Scientist: What surface of the target does this binder cover?

Colleague: A mostly helical face of the phosphotransferase KptA/Tpt1 from Planctomycetia, where aromatic side chains lie alongside several lysines. Every structure and binding effect we discuss is computed, not measured.

Scientist: The target sequence is: MNKRLTKISKYLSFVLKHHPEAIGISLDPYGYVNIEELVKSANASGKSITTEQVYQVVAESEEQRFALSDDRLRIRAV

The starting minibinder, 81 residues long, is: SRYRVMLLRWAIQFYDEFVDEDPEFEEIEIADLVYAIRDELNALARGLASGSISEKEAKKQLRKAVKAGLKELAKELKAAQ

A model of the two together, with the target as the first chain:
């Protein structure tokens, strides 16, 4: 996983595991959030990430730090 | 707390800036930094809520705390090697 994707991975892990409120999102009871909402909220808070990069992070993570919902529209930290 | 959210956003921003500028900090995760400076974050949040410190001054102090925290964690990583 390249350096840019690694930084996105660490950022997403921090937000989803510990501080979704830092970007104004709420997780459902199972820890999921909509990926488009996540990207929009992160970018509103000063990041510059895309939905494609989020999917790349999930696919390329060596330790499976994230899981997608069955419809692939939502993400959670593992 | 509204102030804690604002401080967390600033801490993430400063972390990103410092890590981008100095490879010494690349191995430090944001979660470890936030934990290391948690007392400073809490003190700044209390000062903002009481009005004893302005947002401008709290941002300035937070930037210094983030940089100092990164330096201390980097020193600890080197000592553990």
């Amino acid at each position: 996983m390249n350096k840019r994707l690694t930084k996105i991975s660490k950022y997403l892990s921090f937000v989803l595991k510990h501080h979704p409120e830092a970007i104004g999102i709420s997780l459902d009871p199972y820890g999921y959030v909509n990926i488009e909402e996540l990207v929009k909220s992160a970018n509103a808070s000063g990041k510059s990430i895309t939905t494609e990069q989020v999917y790349q992070v999930v696919a390329e993570s060596e330790e499976q730090r994230f899981a997608l919902s069955d419809d692939r529209l939502r993400i959670r930290a593992v | 707390s509204r102030y804690r959210v604002m401080l967390l956003r600033w801490a993430i921003q400063f972390y990103d800036e410092f890590v981008d500028e100095d490879p010494e900090f690349e191995e430090i995760e944001i979660a470890d930094l936030v934990y290391a400076i948690r007392d400073e974050l809490n003190a700044l949040a209390r000062g903002l809520a009481s009005g004893s410190i302005s947002e401008k001054e709290a941002k300035k102090q937070l930037r210094k705390a983030v940089k100092a925290g990164l330096k201390e964690l980097a020193k600890e990583l080197k000592a553990a090697q």

How do they meet?

Colleague: On the binder's first helix, Val5, Leu8 and Arg9 meet target Glu21, His19 and Ala22, respectively, and Ile12 rests against target Tyr11 and Phe14. Binder Asp16, Asp20 and loop residue Glu26 form salt bridges with target Lys47, Lys7 and Lys3. Further along, binder Glu29 lies against target Lys10, while the second helix's Ile30, Ala31 and Val34 gather around target Phe14. Each round modifies the template, meaning the best design so far.

Scientist: Will V5Y, D20Y and A31Y let the binder engage the target more strongly?

Colleague: No, far less strongly by prediction, with no reliable bound arrangement. Binder Asp20 gives up the charge that pairs with target Lys7, and large rings replace small side chains beside target Glu21 and Phe14. Charge loss or crowding could be responsible.

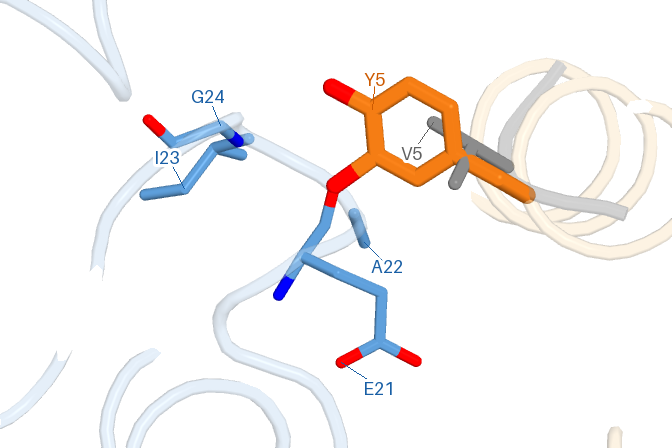
V5Y near target Glu21 and Ala22, with the old side chain gray, the new one orange and target residues blue. In every panel, a dashed line is a polar contact in that particular model; some don't hold up in repeat predictions, and the text doesn't count them.

Scientist: Do E29L and V34L compromise recognition of the target?

Colleague: Yes, predicted recognition suffers badly, and the binder's placement becomes uncertain. Binder Glu29 loses its acid beside target Lys10, and the longer leucine may fit poorly where Val34 meets target Phe14.

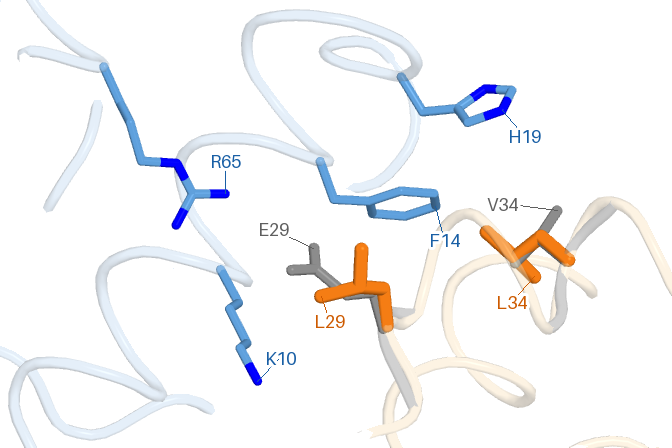
E29L and V34L overlaid on the earlier pose, with target Lys10, Phe14 and Arg65.

Scientist: Any binding benefit from I12L with D16K?

Colleague: None. The pair is a large predicted liability and yields no dependable complex. Lysine puts a positive charge where binder Asp16 pairs with target Lys47, suggesting repulsion. Leucine also changes the branching against target Tyr11 and Phe14, so either could contribute.

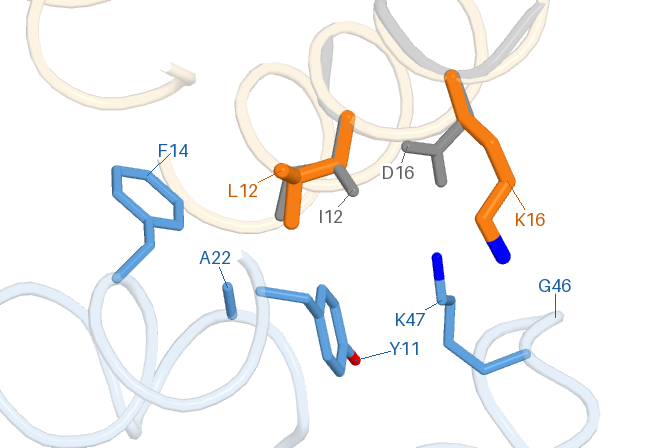
I12L and D16K overlaid on the earlier pose, with target Tyr11, Phe14 and Lys47.

Scientist: Would A36H be considered an affinity-maturing change?

Colleague: No, predicted affinity stays about flat. Neither alanine nor histidine at this second-helix position keeps a contact with the target. The starting design remains the template.

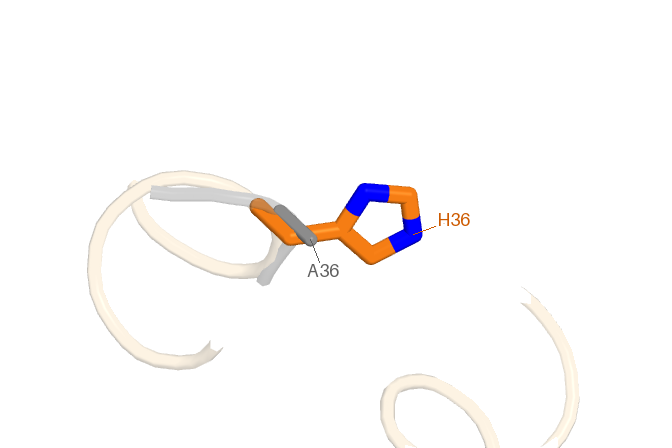
A36H, with no target residue close enough to draw.

Scientist: Pick the word for binding with L8F and E29A: stronger or weaker?

Colleague: Much weaker, as modelled, with no trustworthy placement. Phenylalanine may be too bulky where binder Leu8 meets target His19, while alanine removes most of the side chain lying against target Lys10.

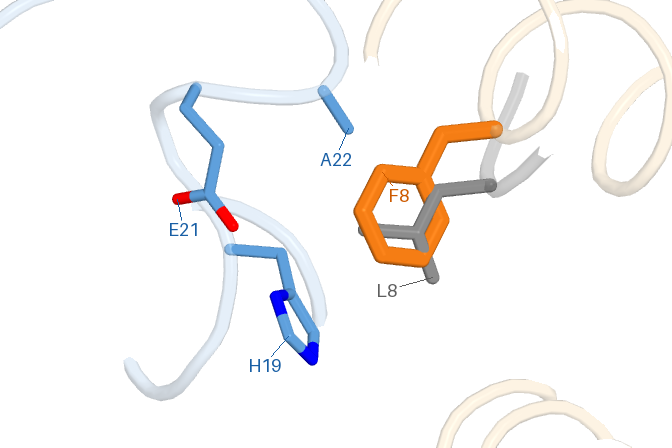
L8F near target His19, Glu21 and Ala22.

Scientist: Will R9H and E29P give a stronger hold?

Colleague: No, a far weaker one is predicted, and the docking is unresolved. Histidine probably cannot reach the backbone of target Ala22, to which binder Arg9 hydrogen-bonds. Proline may also distort the loop beside target Lys10.

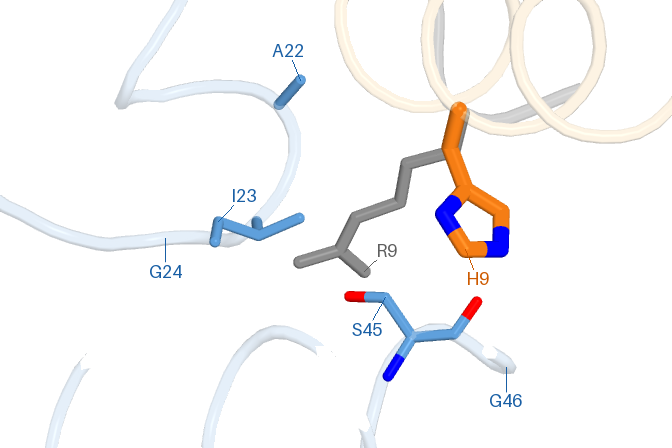
R9H near target Ala22 and Ser45.

Scientist: Does R4F compromise recognition?

Colleague: No, predicted recognition improves, and Phe4 enters the template. Arg4, on the binder's first helix, has no lasting target contact, whereas phenylalanine grazes target His19. Removing a positive charge opposite a basic surface might help, since so light a touch explains little.

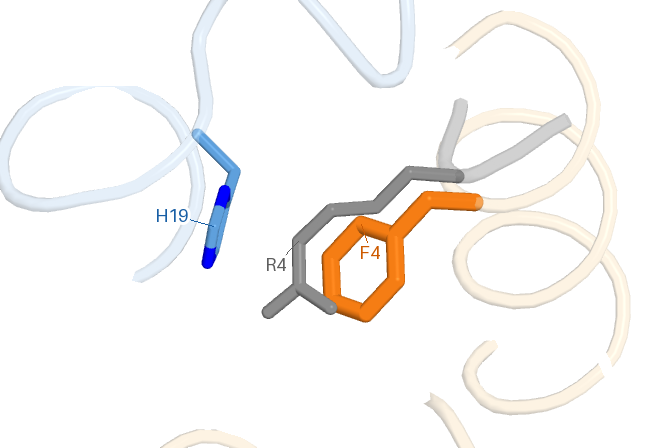
R4F beside target His19.

Scientist: Is there any benefit from I28E with E29Y?

Colleague: None. The modelled cost is large, and no convincing complex emerges. In the template's loop, Ile28 brushes target Lys10, and Glu29 now also forms a salt bridge with target Arg65. Tyrosine cannot supply that charge, and a neighbouring acid apparently does not compensate.

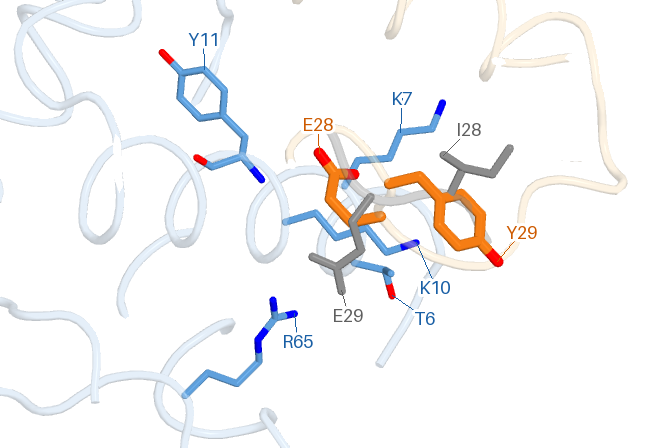
I28E and E29Y overlaid on the earlier pose, with target Lys10 and Arg65.

Scientist: Would V5N with E26D count as affinity maturation?

Colleague: Yes, predicted affinity rises greatly, and both are kept. Binder Asn5 contacts target Ala22 as well as valine's partner, Glu21. The shorter Asp26 makes a salt bridge with target Lys3, which the template's Glu26 only leans against, and retains a backbone hydrogen bond with target Lys10. Binder Asp16, Val19 and Ile30 gain contacts with target Lys7, Lys3 and Tyr11, respectively, suggesting a closer overall fit.

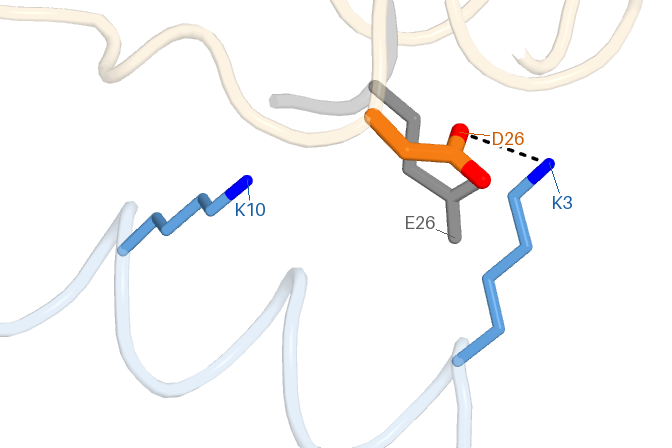
E26D with target Lys3 and Lys10.

Scientist: Stronger or weaker with Y3H, A11V and E24D?

Colleague: Much stronger in the prediction, so all three carry forward. None of these first-helix and loop positions holds a target contact before or after. Binder Ala31 gains contact with target His18, while Ile30 loses target Tyr11. The contacts don't explain a gain this large.

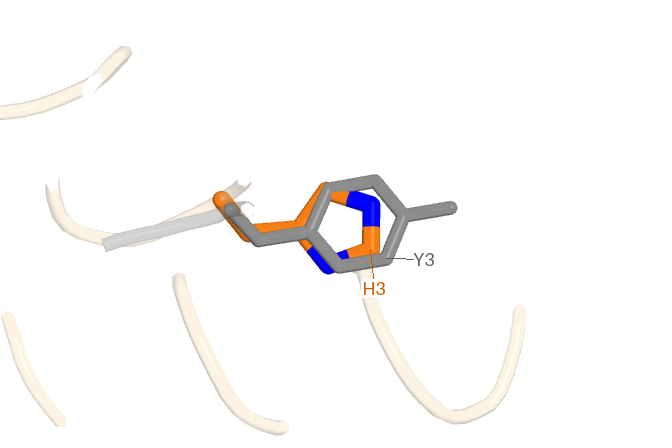
Y3H, with no target residue near enough to show.

Scientist: Will Y15F and L77I make the binder engage more strongly?

Colleague: Yes, more strongly as computed, and both join the template. On the binder's first helix, Tyr15 only skims target Lys10, whereas Phe15 settles against it, plausibly along the lysine's hydrocarbon stem. Binder Ile30 also gains that lysine, and Ala31 loses target Phe14. Position 77, on the third helix, stays off the interface, though an indirect contribution is possible.

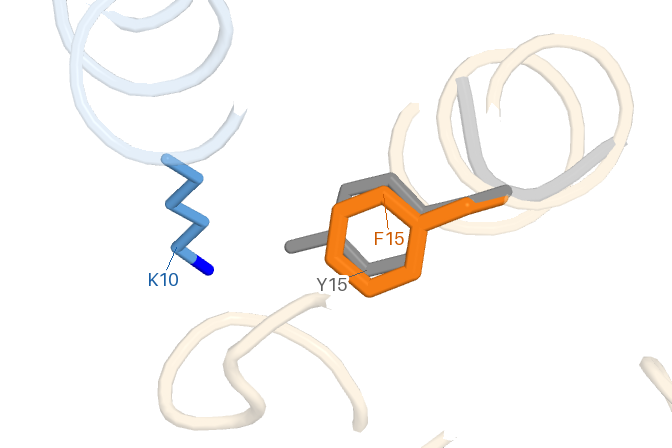
Y15F beside target Lys10.

Scientist: Is recognition compromised by F15D and F25I?

Colleague: Yes, predicted recognition declines. Binder Asp15 forms a salt bridge with target Lys10, and loop residue Ile25 makes a backbone hydrogen bond to that lysine, which Phe25 hardly reaches. However, binder Asp26 loses its own bond there. Despite added contacts elsewhere, an exposed charge pair may be a poor trade for aromatic packing.

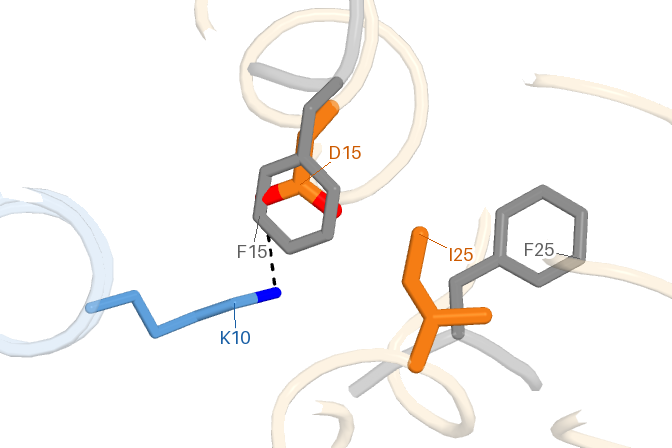
F15D and F25I around target Lys10.

Scientist: Any binding benefit from D16R, D20Q and E29D?

Colleague: None. They are a severe predicted liability, and the binder docks differently. The salt bridges to target Lys47, Lys7 and Arg65 disappear. Binder Arg16 instead finds target Glu52 and Gln56, Asp29 hydrogen-bonds to target Thr51, and Gln20 has no steady partner. The original acids probably help position the binder.

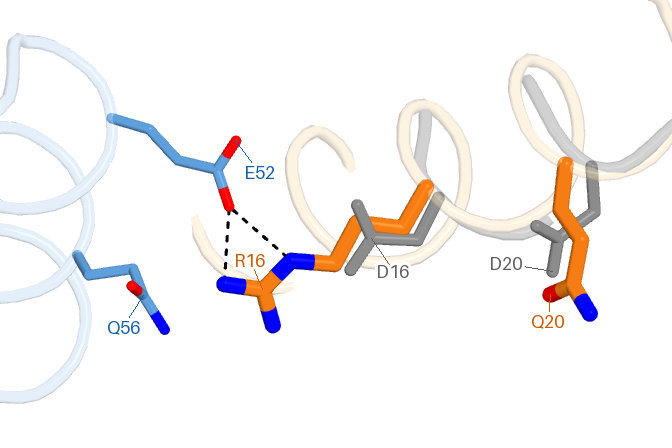
D16R and D20Q with target Glu52 and Gln56, the old binder overlaid on the new pose.

Scientist: Would N5V be an affinity-maturing substitution?

Colleague: No, it sharply erodes predicted affinity and leaves the binding mode undefined. In this template, Asn5 touches target Glu21 and Ala22 and hydrogen-bonds to the former's backbone, which valine's side chain cannot do. This lone reversal shows that Asn5 matters in the current design, probably through that bond.

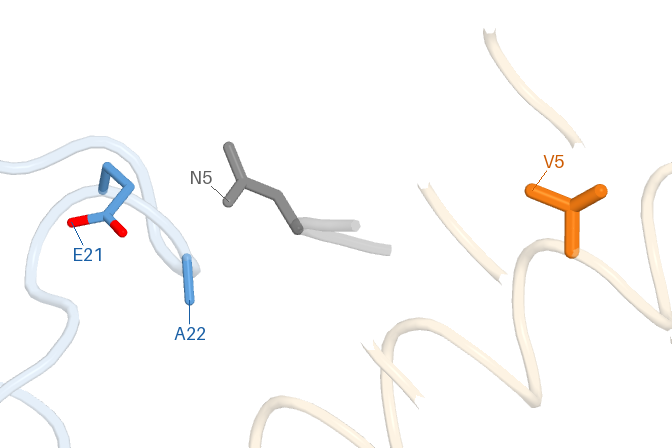
N5V overlaid on the earlier pose, with target Glu21 and Ala22.

Scientist: Which word fits F15L, I28Q and I30L: stronger or weaker?

Colleague: Weaker, by prediction, and the binder shifts. All three positions let go of target Lys10: binder Leu15 and Leu30 lie against target Phe14, and Gln28 hydrogen-bonds to target His18. Other loop residues pick up the lysine, but binder Asn5 loses its bond to target Glu21, so some of the cost may arise away from the substitutions.

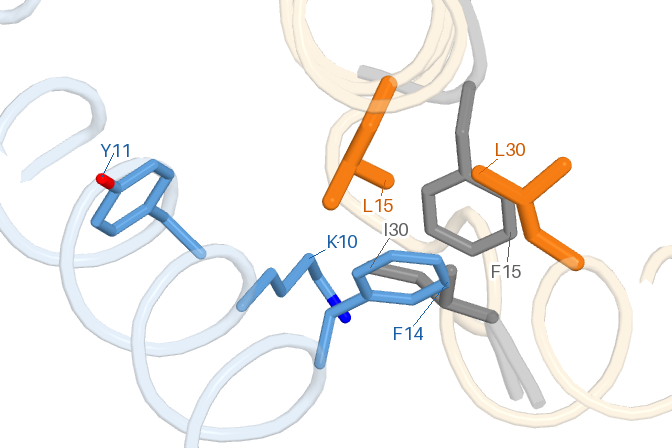
I30L and F15L with target Lys10, Tyr11 and Phe14, the old binder overlaid on the new pose.

Scientist: Will E29Q and A31Y strengthen engagement?

Colleague: No, predicted binding is about as strong, so the template stays. Binder Gln29 loses the salt bridge to target Arg65 and only brushes target Lys10 and Ser13. Tyr31 keeps alanine's contact with target His18 and adds target Phe14, perhaps offsetting that loss. Tyrosine can therefore fit here, at least in this background.

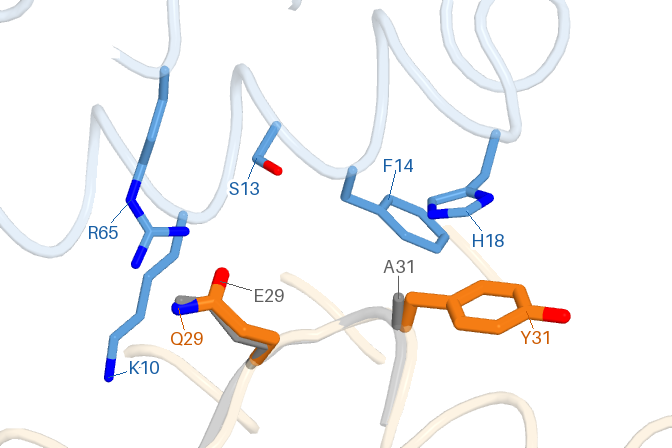
A31Y and E29Q with target Lys10, Ser13, Phe14, His18 and Arg65.

Scientist: Do E29A and V34L compromise recognition?

Colleague: Yes, severely in the prediction, with no credible docking. Alanine cannot replace binder Glu29 as a charge partner for target Arg65, and leucine at 34 may crowd target Phe14. Both appear in earlier unfavorable pairs, but never alone.

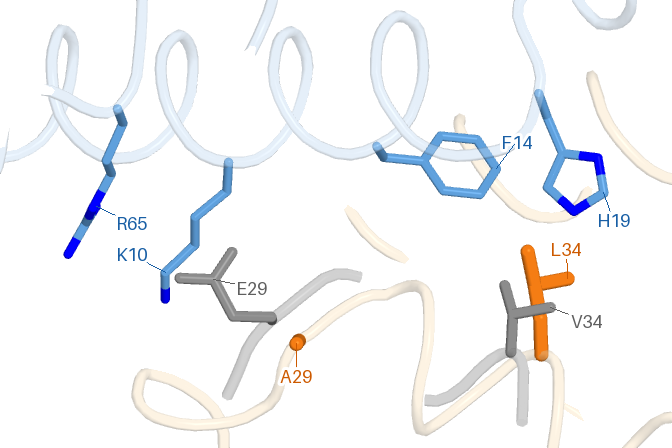
V34L and E29A with target Lys10, Phe14, His19 and Arg65.

Scientist: Does binding benefit from D16N with E29M?

Colleague: No, the expected penalty is large, and the bound arrangement is uncertain. The substitutions neutralize the binder acids paired with target Lys47 and Arg65. Asparagine nearly preserves aspartate's shape, which hints that charge matters, though methionine's effect cannot be separated.

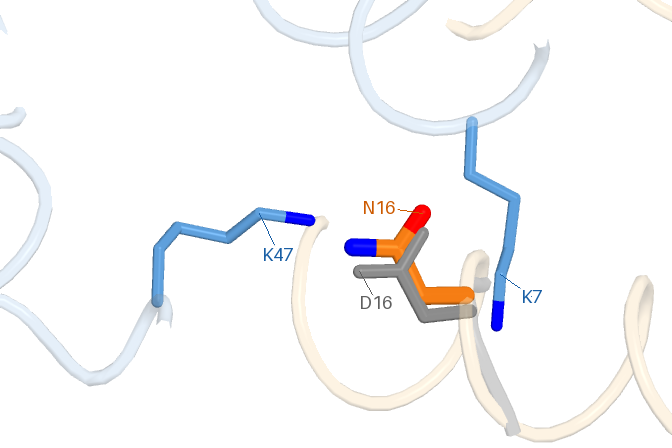
D16N overlaid on the earlier pose, with target Lys7 and Lys47.

Scientist: Would N5R with A31F mature affinity?

Colleague: No, computed affinity falls steeply, with no reliable placement. Arginine may be too long to reproduce binder Asn5's hydrogen bond to target Glu21. Phenylalanine adds bulk beside target His18, but tyrosine's tolerance there makes arginine the likelier cause.

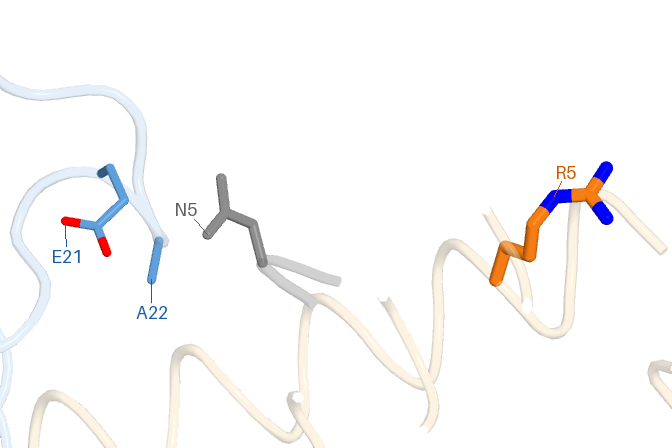
N5R overlaid on the earlier pose, with target Glu21 and Ala22.

Scientist: Which design comes out best overall?

Colleague: The template carrying Y3H, R4F, V5N, A11V, Y15F, E24D, E26D and L77I. It is predicted to bind far better than the start, with a confidently modelled interface. Its sequence is: SRHFNMLLRWVIQFFDEFVDEDPDFDEIEIADLVYAIRDELNALARGLASGSISEKEAKKQLRKAVKAGLKELAKEIKAAQ

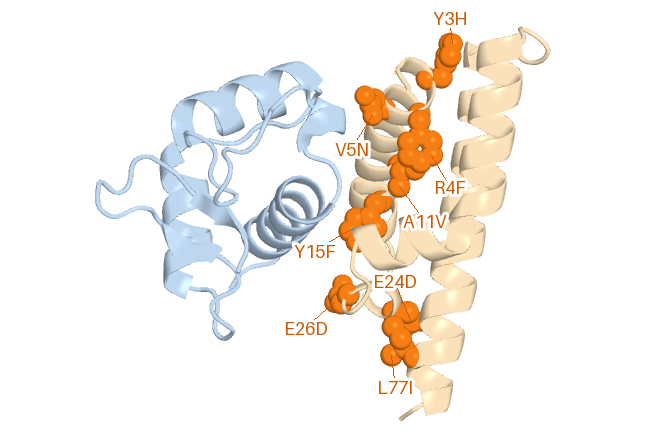
The final complex, with the target pale blue, the binder pale orange and side chains that differ from the start as orange spheres.

Scientist: So what does this target want from a binder?

Colleague: The predictions favor a nonpolar core edged with acids. Binder Leu8, Ile12, Ile30 and Val34 surround target Phe14, Phe15 lies against target Lys10, and Ala31 meets target His18, where tyrosine can also fit. Binder Asp16, Asp20, Asp26 and Glu29 pair with target Lys47, Lys7, Lys3 and Arg65, respectively. Hydrogen-bonding side chains, Asn5 and Arg9 on the binder, hold the target backbone at Glu21 and Ala22, with the most direct evidence supporting asparagine.

They disfavor valine at binder position 5, along with combinations that strip or reverse the acidic charges, reshape the core's branched side chains, or remove the ring beside target Lys10. Most of those warnings come from grouped substitutions, and the loss of binder Glu29 is tolerated when it becomes glutamine alongside Tyr31.